User: The target site has a single tryptophan, set in a loop right after a glutamate. The protein is 2-amino-4-hydroxy-6-hydroxymethyldihydropteridine pyrophosphokinase from a Saprospirales bacterium, and the binder is a nanobody, numbered sequentially along its chain.

Target: MAIAHIHIGTNQGDLANNLRTAIDKLRSKGNILDKSHIYETEAWGKVDQPNYYNMAVTYETKLDPYALLQLVNEIEDELGRVRKEKWGERIIDLDVITYDDKVISDEKLTIPHKHMAERNFVLVPMIEIAGEWIHPVKDKTIDELYIECLDTCDVILIDKTI

Starting binder: QVQLVESGGGLVQAGDSLRLSCAASGRGLIYTAMGWFRQALGKEREFVAVISYSGRITYYTDSVKGRFTISRDNAKNTVYLQMNSLKPEDTAVYYCARVFGLLRFLRTGELYADYWGQGTQVTVSS

Predicted complex (target, then binder):
């Protein structure tokens, strides 16, 4: 059994329901050990886009990192990911942020996630469920990465439960 | 779903010691800080102590500093509060909770906690 952290983001349709559905699909193949609250952010790099709901989960799985990547991609497809055009029209995004303390860097997969340390919308939910996880390359906790992060994106706690 | 269960409370005399335990009922709440809080009758819940996941960072409210020690055993998924030299003013229901944003708390005083248990009563008579 491995412990992975997965970020889930959505800005189209029924945002809370999209998150709930993604979690249910993950639960069918593994165990959700913890979930962050939902955090609202503005759409990254684009004005006039709907705001995102963001969360992170602690996921216990028997899948190896590549099989887990395949699972999250399948869930995105099942929930209607729009892959063709217009940035910001995605229904839901699932990203594998960590997989135990493994370091993987190849053409298919980068673990820990390549940009996690640069994105408040990843770091803030991750602080909640794994703030003291130590990044195996940077040798810093999620809390420390957040303090050092230069991202100015506001990440606002939403008082909703799923 | 993770649940926290506090235990170890009771009635003691001023100057006595007690050790509280907080056990998580699952495998969650790894890589997170944990804290102890208390609520005296007719008062708001107040912060007592917090411990980082590694145990290397601890912080205490001024009124308990030097008398209380927070610790944790991550293998047992349990957090402890050793309370020495108890005073009547320590009388309260004690709660444990997950604490997030610990470094933010140390900088700003703003603390977030959740997964509250039902609490354990500590009563210190003179």

What are the comparisons based on?

Model: Every structure and outcome here is a computed prediction, not a laboratory measurement. Each trial is compared with the parent sequence, the best design so far. The starting binder has no reliable pose on the target.

User: Would mutating binder leucine 29 to arginine, tyrosine 53 to lysine and arginine 98 to histidine change binding?

Model: Yes, predicted binding is weaker. The mutations span all three CDR loops, and with neither design docking convincingly, none can be singled out.

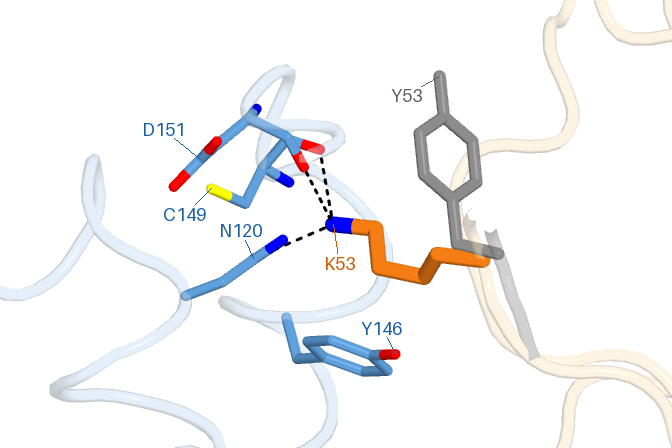
Tyrosine 53 to lysine near target Tyr146 and Asp151, with the old binder laid onto the new pose, the old side chain gray, the new orange and target residues blue. In every panel, a dashed line is a polar contact in that particular model; the text goes by what most predictions agree on, which may be fewer bonds.

User: Where does serine 52 to phenylalanine belong: stronger binder, weaker binder or no change?

Model: Weaker binder, as modelled. A small polar CDR2 residue becomes a bulky aromatic one, but there is no trustworthy pose to explain the loss.

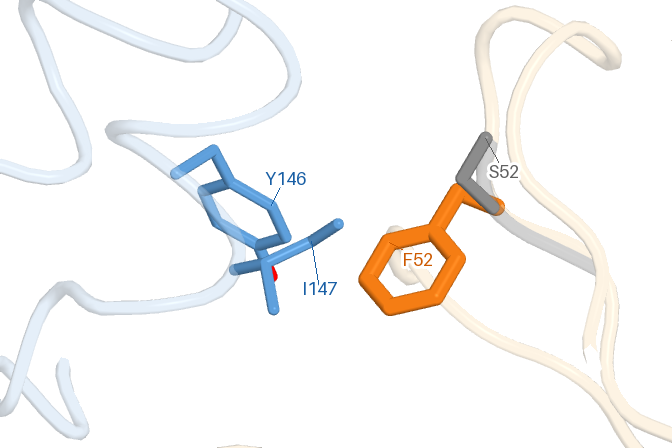
Serine 52 to phenylalanine near target Tyr146 and Ile147, with the old binder laid onto the new pose.

User: Is the effect of tyrosine 31 to glutamate on affinity positive, negative or null?

Model: Negative, in the prediction. CDR1 trades an aromatic ring for a negative charge, and the binder's placement stays uncertain.

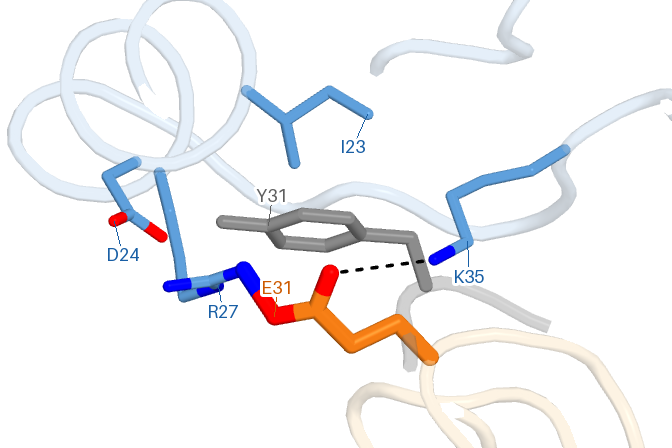
Tyrosine 31 to glutamate near target Arg27 and Lys35, with the old binder laid onto the new pose.

User: Would arginine 56 to lysine make the binder hold on any differently?

Model: Yes, it is expected to bind more weakly. This CDR2 mutation keeps the positive charge, and no dependable contacts account for the drop.

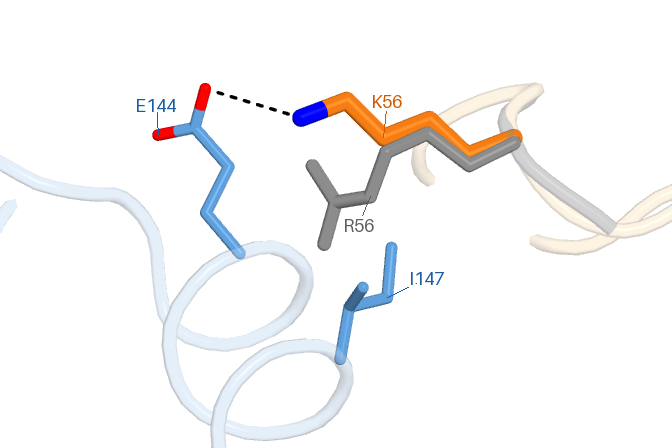
Arginine 56 to lysine near target Glu144 and Ile147, with the old binder laid onto the new pose.

User: How would you classify arginine 104 to leucine?

Model: As a stronger predicted binder, which becomes the parent sequence. A credible pose appears, with Leu104 in CDR3 resting against the target's helical Tyr146. A compact hydrophobic side chain probably suits that surface better than a long, charged one.

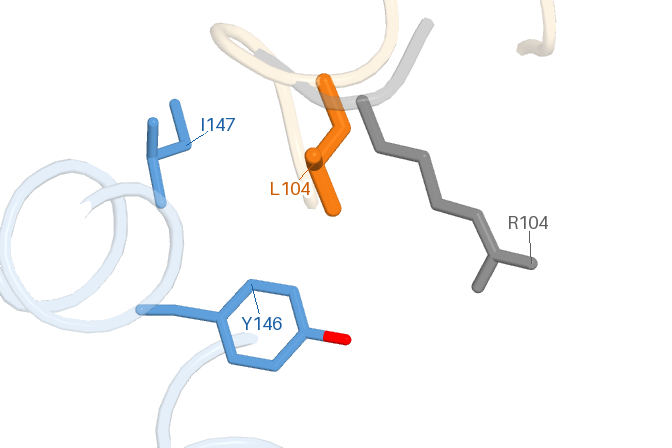
Arginine 104 to leucine beside target Tyr146 and Ile147.

User: What is the effect of glycine 55 to arginine on affinity?

Model: Essentially null, as computed, so the parent stays. Neither residue at this CDR2 position makes lasting contact with the target.

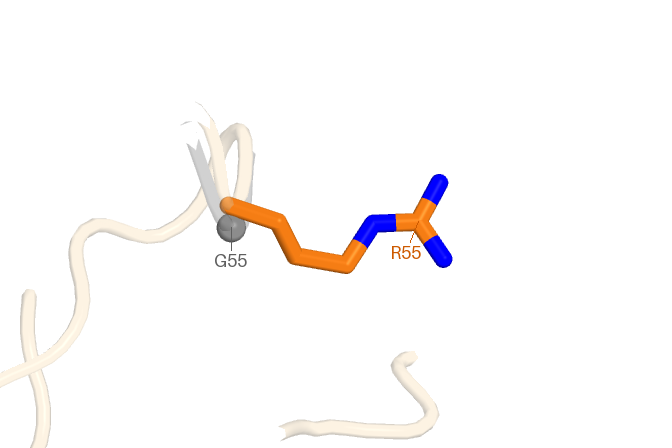
Glycine 55 to arginine, with no target residue close enough to draw.

User: Would leucine 103 to methionine alter binding?

Model: No, predicted binding is about the same, and leucine stays. In CDR3, Leu103 lies against target Asp143, Glu144 and Ile147, while methionine keeps only the first two. The Ile147 contact seems dispensable here.

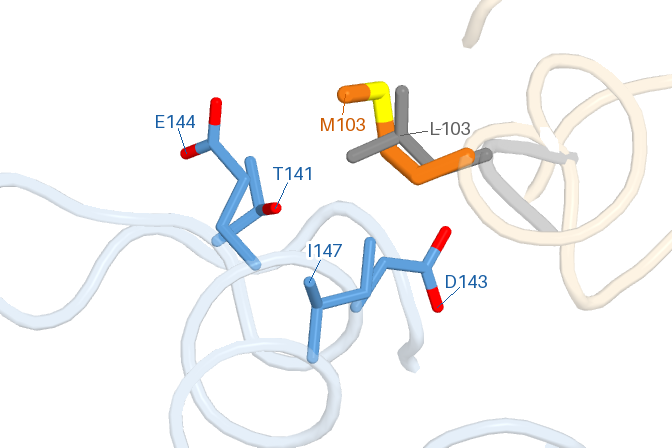
Leucine 103 to methionine beside target Asp143, Glu144 and Ile147.

User: Stronger, weaker or unchanged: arginine 27 to tyrosine, glycine 101 to arginine and tyrosine 115 to asparagine together?

Model: Far weaker, by prediction, and the pose becomes unreliable. In the parent, binder Arg27 forms a salt bridge with target Glu60, Gly101 grazes target Ile127 and Asp143, and binder Tyr115 hydrogen-bonds to target Asp34. Lost polar contacts or added bulk could be responsible, but this trial cannot separate them.

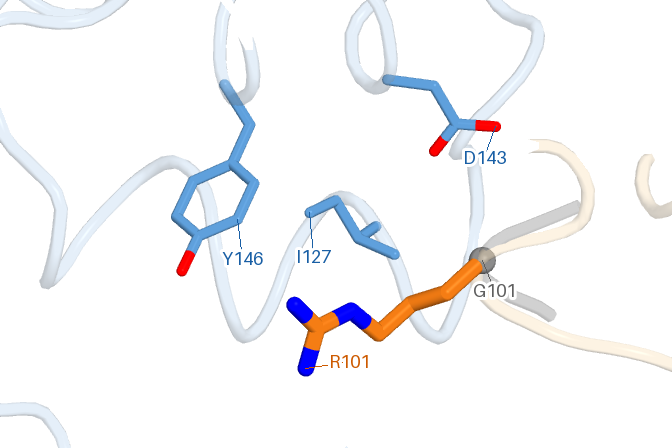
Glycine 101 to arginine near target Ile127, Asp143 and Tyr146, with the variant laid onto the earlier pose.

User: Is leucine 102 to phenylalanine positive, negative or null for affinity?

Model: About null in the model, so it is not kept. Either CDR3 residue only brushes target Glu132 and Asp143. Nearby, binder Leu103 exchanges target Glu144 and Ile147 for Thr141, while binder Leu104 picks up Ile147, apparently an even trade.

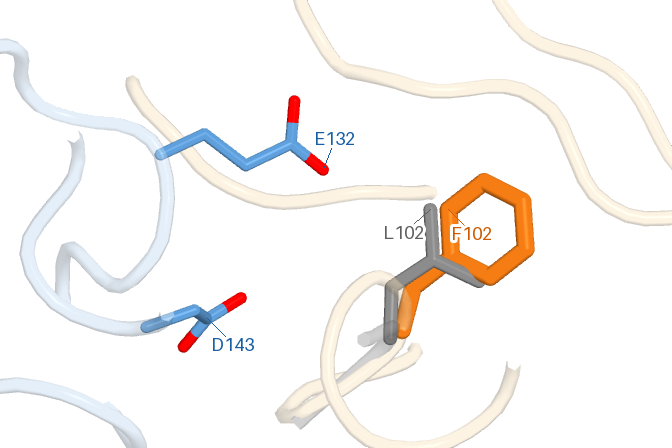
Leucine 102 to phenylalanine beside target Glu132 and Asp143.

User: Would glycine 101 to valine change how the binder binds?

Model: Yes, predicted binding is far weaker, with no dependable pose left. Glycine's slight contact with target Ile127 and Asp143 may mean there is no room for a side chain, or CDR3 may need a backbone shape that glycine allows. Either would fit the arginine variant too.

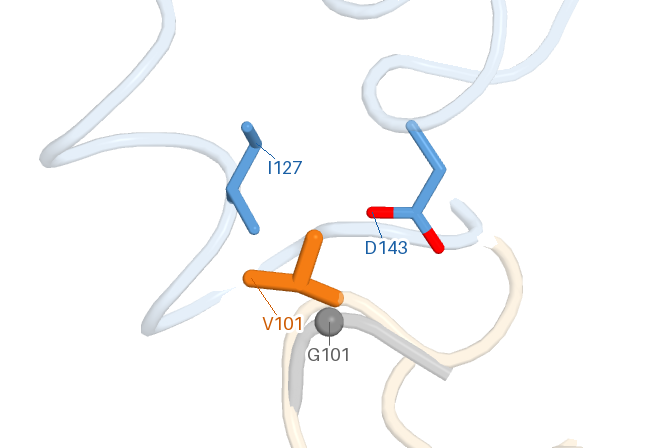
Glycine 101 to valine beside target Ile127 and Asp143.

User: Which category fits aspartate 114 to serine?

Model: Stronger binder, as predicted, and it is carried forward. Asp114 in CDR3 sits near target Glu128, pairing two negative charges. Serine only skims target His37 and Glu128, so the gain probably comes from relieving repulsion.

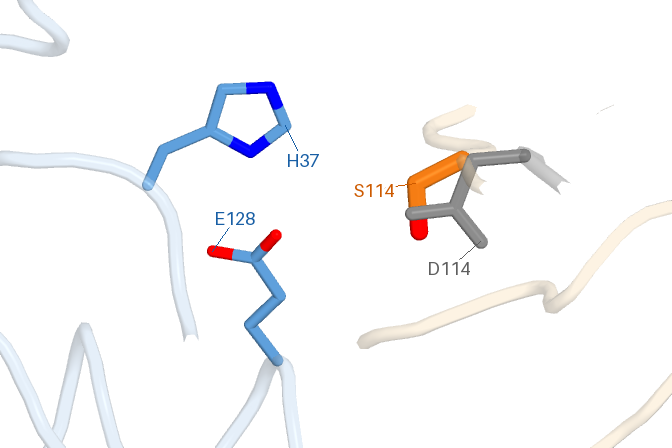
Aspartate 114 to serine beside target His37 and Glu128.

User: On this parent, what does glycine 55 to arginine do to affinity?

Model: The computed effect is again about null, and glycine stays. Position 55 still has no steady partner. A backbone hydrogen bond to target Glu132 simply shifts from binder Ala33 to Ser54.

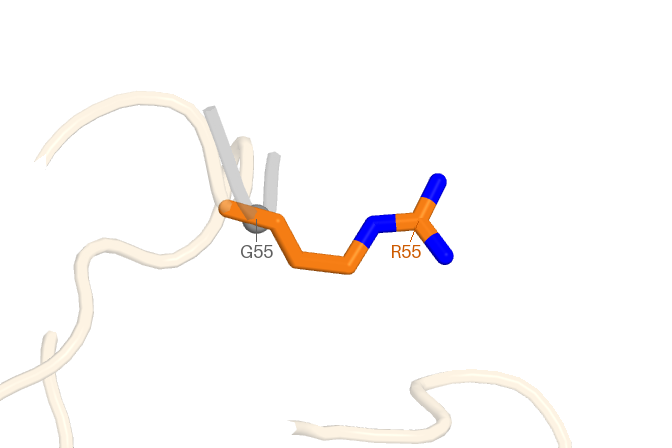
Glycine 55 to arginine, with no target residue near enough to show.

User: Would serine 54 to aspartate make a difference to binding?

Model: Yes, modelled binding is stronger, giving a new parent sequence. Both residues at this CDR2 position make only glancing contact with target Glu132. The contacts do not explain the gain, especially with one acid placed near another.

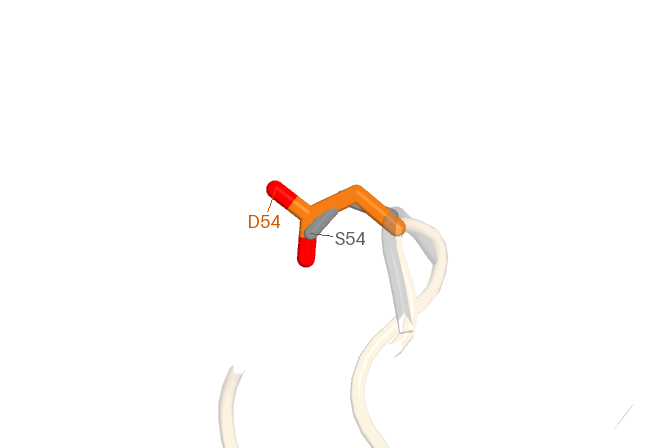
Serine 54 to aspartate, with no target residue close enough to draw.

User: How would you sort phenylalanine 100 to isoleucine, leucine 102 to phenylalanine and leucine 103 to methionine together?

Model: Stronger binder, in the prediction, and all three are kept. Ile100 lies against target Ile127 and Glu128, as phenylalanine did. The backbones of Phe102 and Met103 now hydrogen-bond to target Asp143, and binder Leu104 reaches target Ile127. Meanwhile, position 103 gives up target Glu144 and Ile147, and binder Ala33 loses its bond to target Glu132.

CDR3 appears to seat better against Asp143. The mutations at 102 and 103 each change little alone on an earlier parent, but Ile100 is never tested alone, so none gets individual credit.

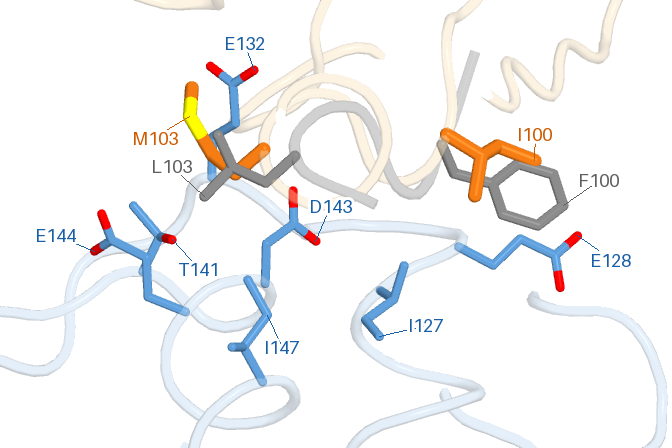
Leucine 103 to methionine and phenylalanine 100 to isoleucine near target Ile127, Glu128 and Asp143.

User: Is the combined effect of glycine 28 to alanine, phenylalanine 102 to leucine and methionine 103 to leucine positive, negative or null?

Model: Negative for predicted affinity, so the parent stays. Leu102 keeps its backbone bond to target Asp143, but Leu103 loses its own while regaining target Glu144 and Ile147. Binder Leu104 slips off target Ile127. In CDR1, Gly28 brushes target Leu33 and Asp34, whereas alanine brushes only Leu33. Poorer CDR3 seating is a plausible cause, though Ala28 may contribute.

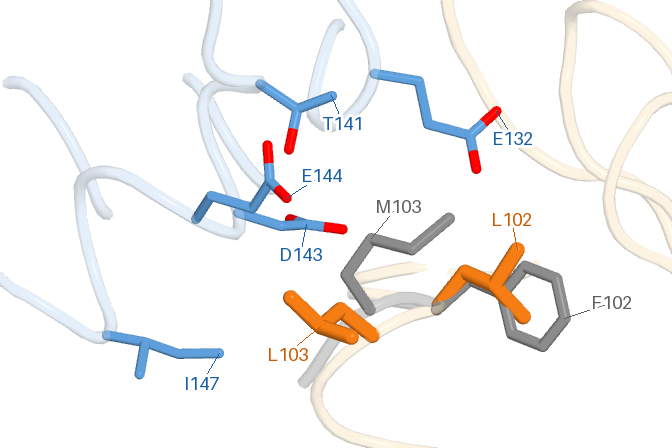
Methionine 103 to leucine and phenylalanine 102 to leucine near target Glu132, Asp143, Glu144 and Ile147.

User: Which design is best overall?

Model: The one carrying Asp54, Ile100, Phe102, Met103, Leu104 and Ser114. It is predicted to bind far better than the start, with a confidently modelled interface.

Final binder: QVQLVESGGGLVQAGDSLRLSCAASGRGLIYTAMGWFRQALGKEREFVAVISYDGRITYYTDSVKGRFTISRDNAKNTVYLQMNSLKPEDTAVYYCARVIGFMLFLRTGELYASYWGQGTQVTVSS

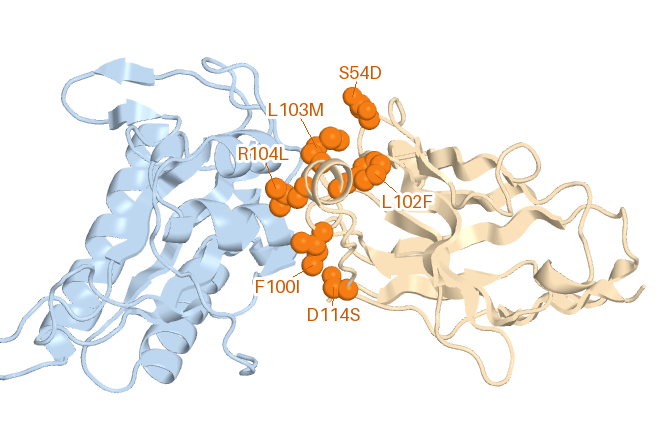
The final complex, with the target pale blue, the binder pale orange and side chains that differ from the start as orange spheres.

User: What does this target want from a binder?

Model: The predictions favor hydrophobic CDR3 side chains on the target's helices: Ile100 against Ile127 and Glu128, and Leu104 against Ile127, Tyr146 and Ile147. Between them, they favor glycine at 101, then Phe102 and Met103 with their backbones bonded to target Asp143. Binder Arg107 also leans on target Ile147.

The target's acids take positive or hydrogen-bonding partners. Binder Arg27 pairs with target Glu60, while binder Arg98 and Tyr115 both engage target Asp34. In the target's tryptophan loop, binder Tyr31 rests on Ala130 and Trp133 and bonds backbone to backbone with Gly131 and Glu132. Binder Tyr53 also contacts target Glu132, and binder Ile30 meets target Ile3. These roles come mainly from the final model rather than from isolated mutations.

The predictions also favor aspartate at binder position 54, for unclear reasons, and a small neutral residue at 114. They argue against arginine at 104, added bulk at 101, and a negative charge at 114 beside target Glu128.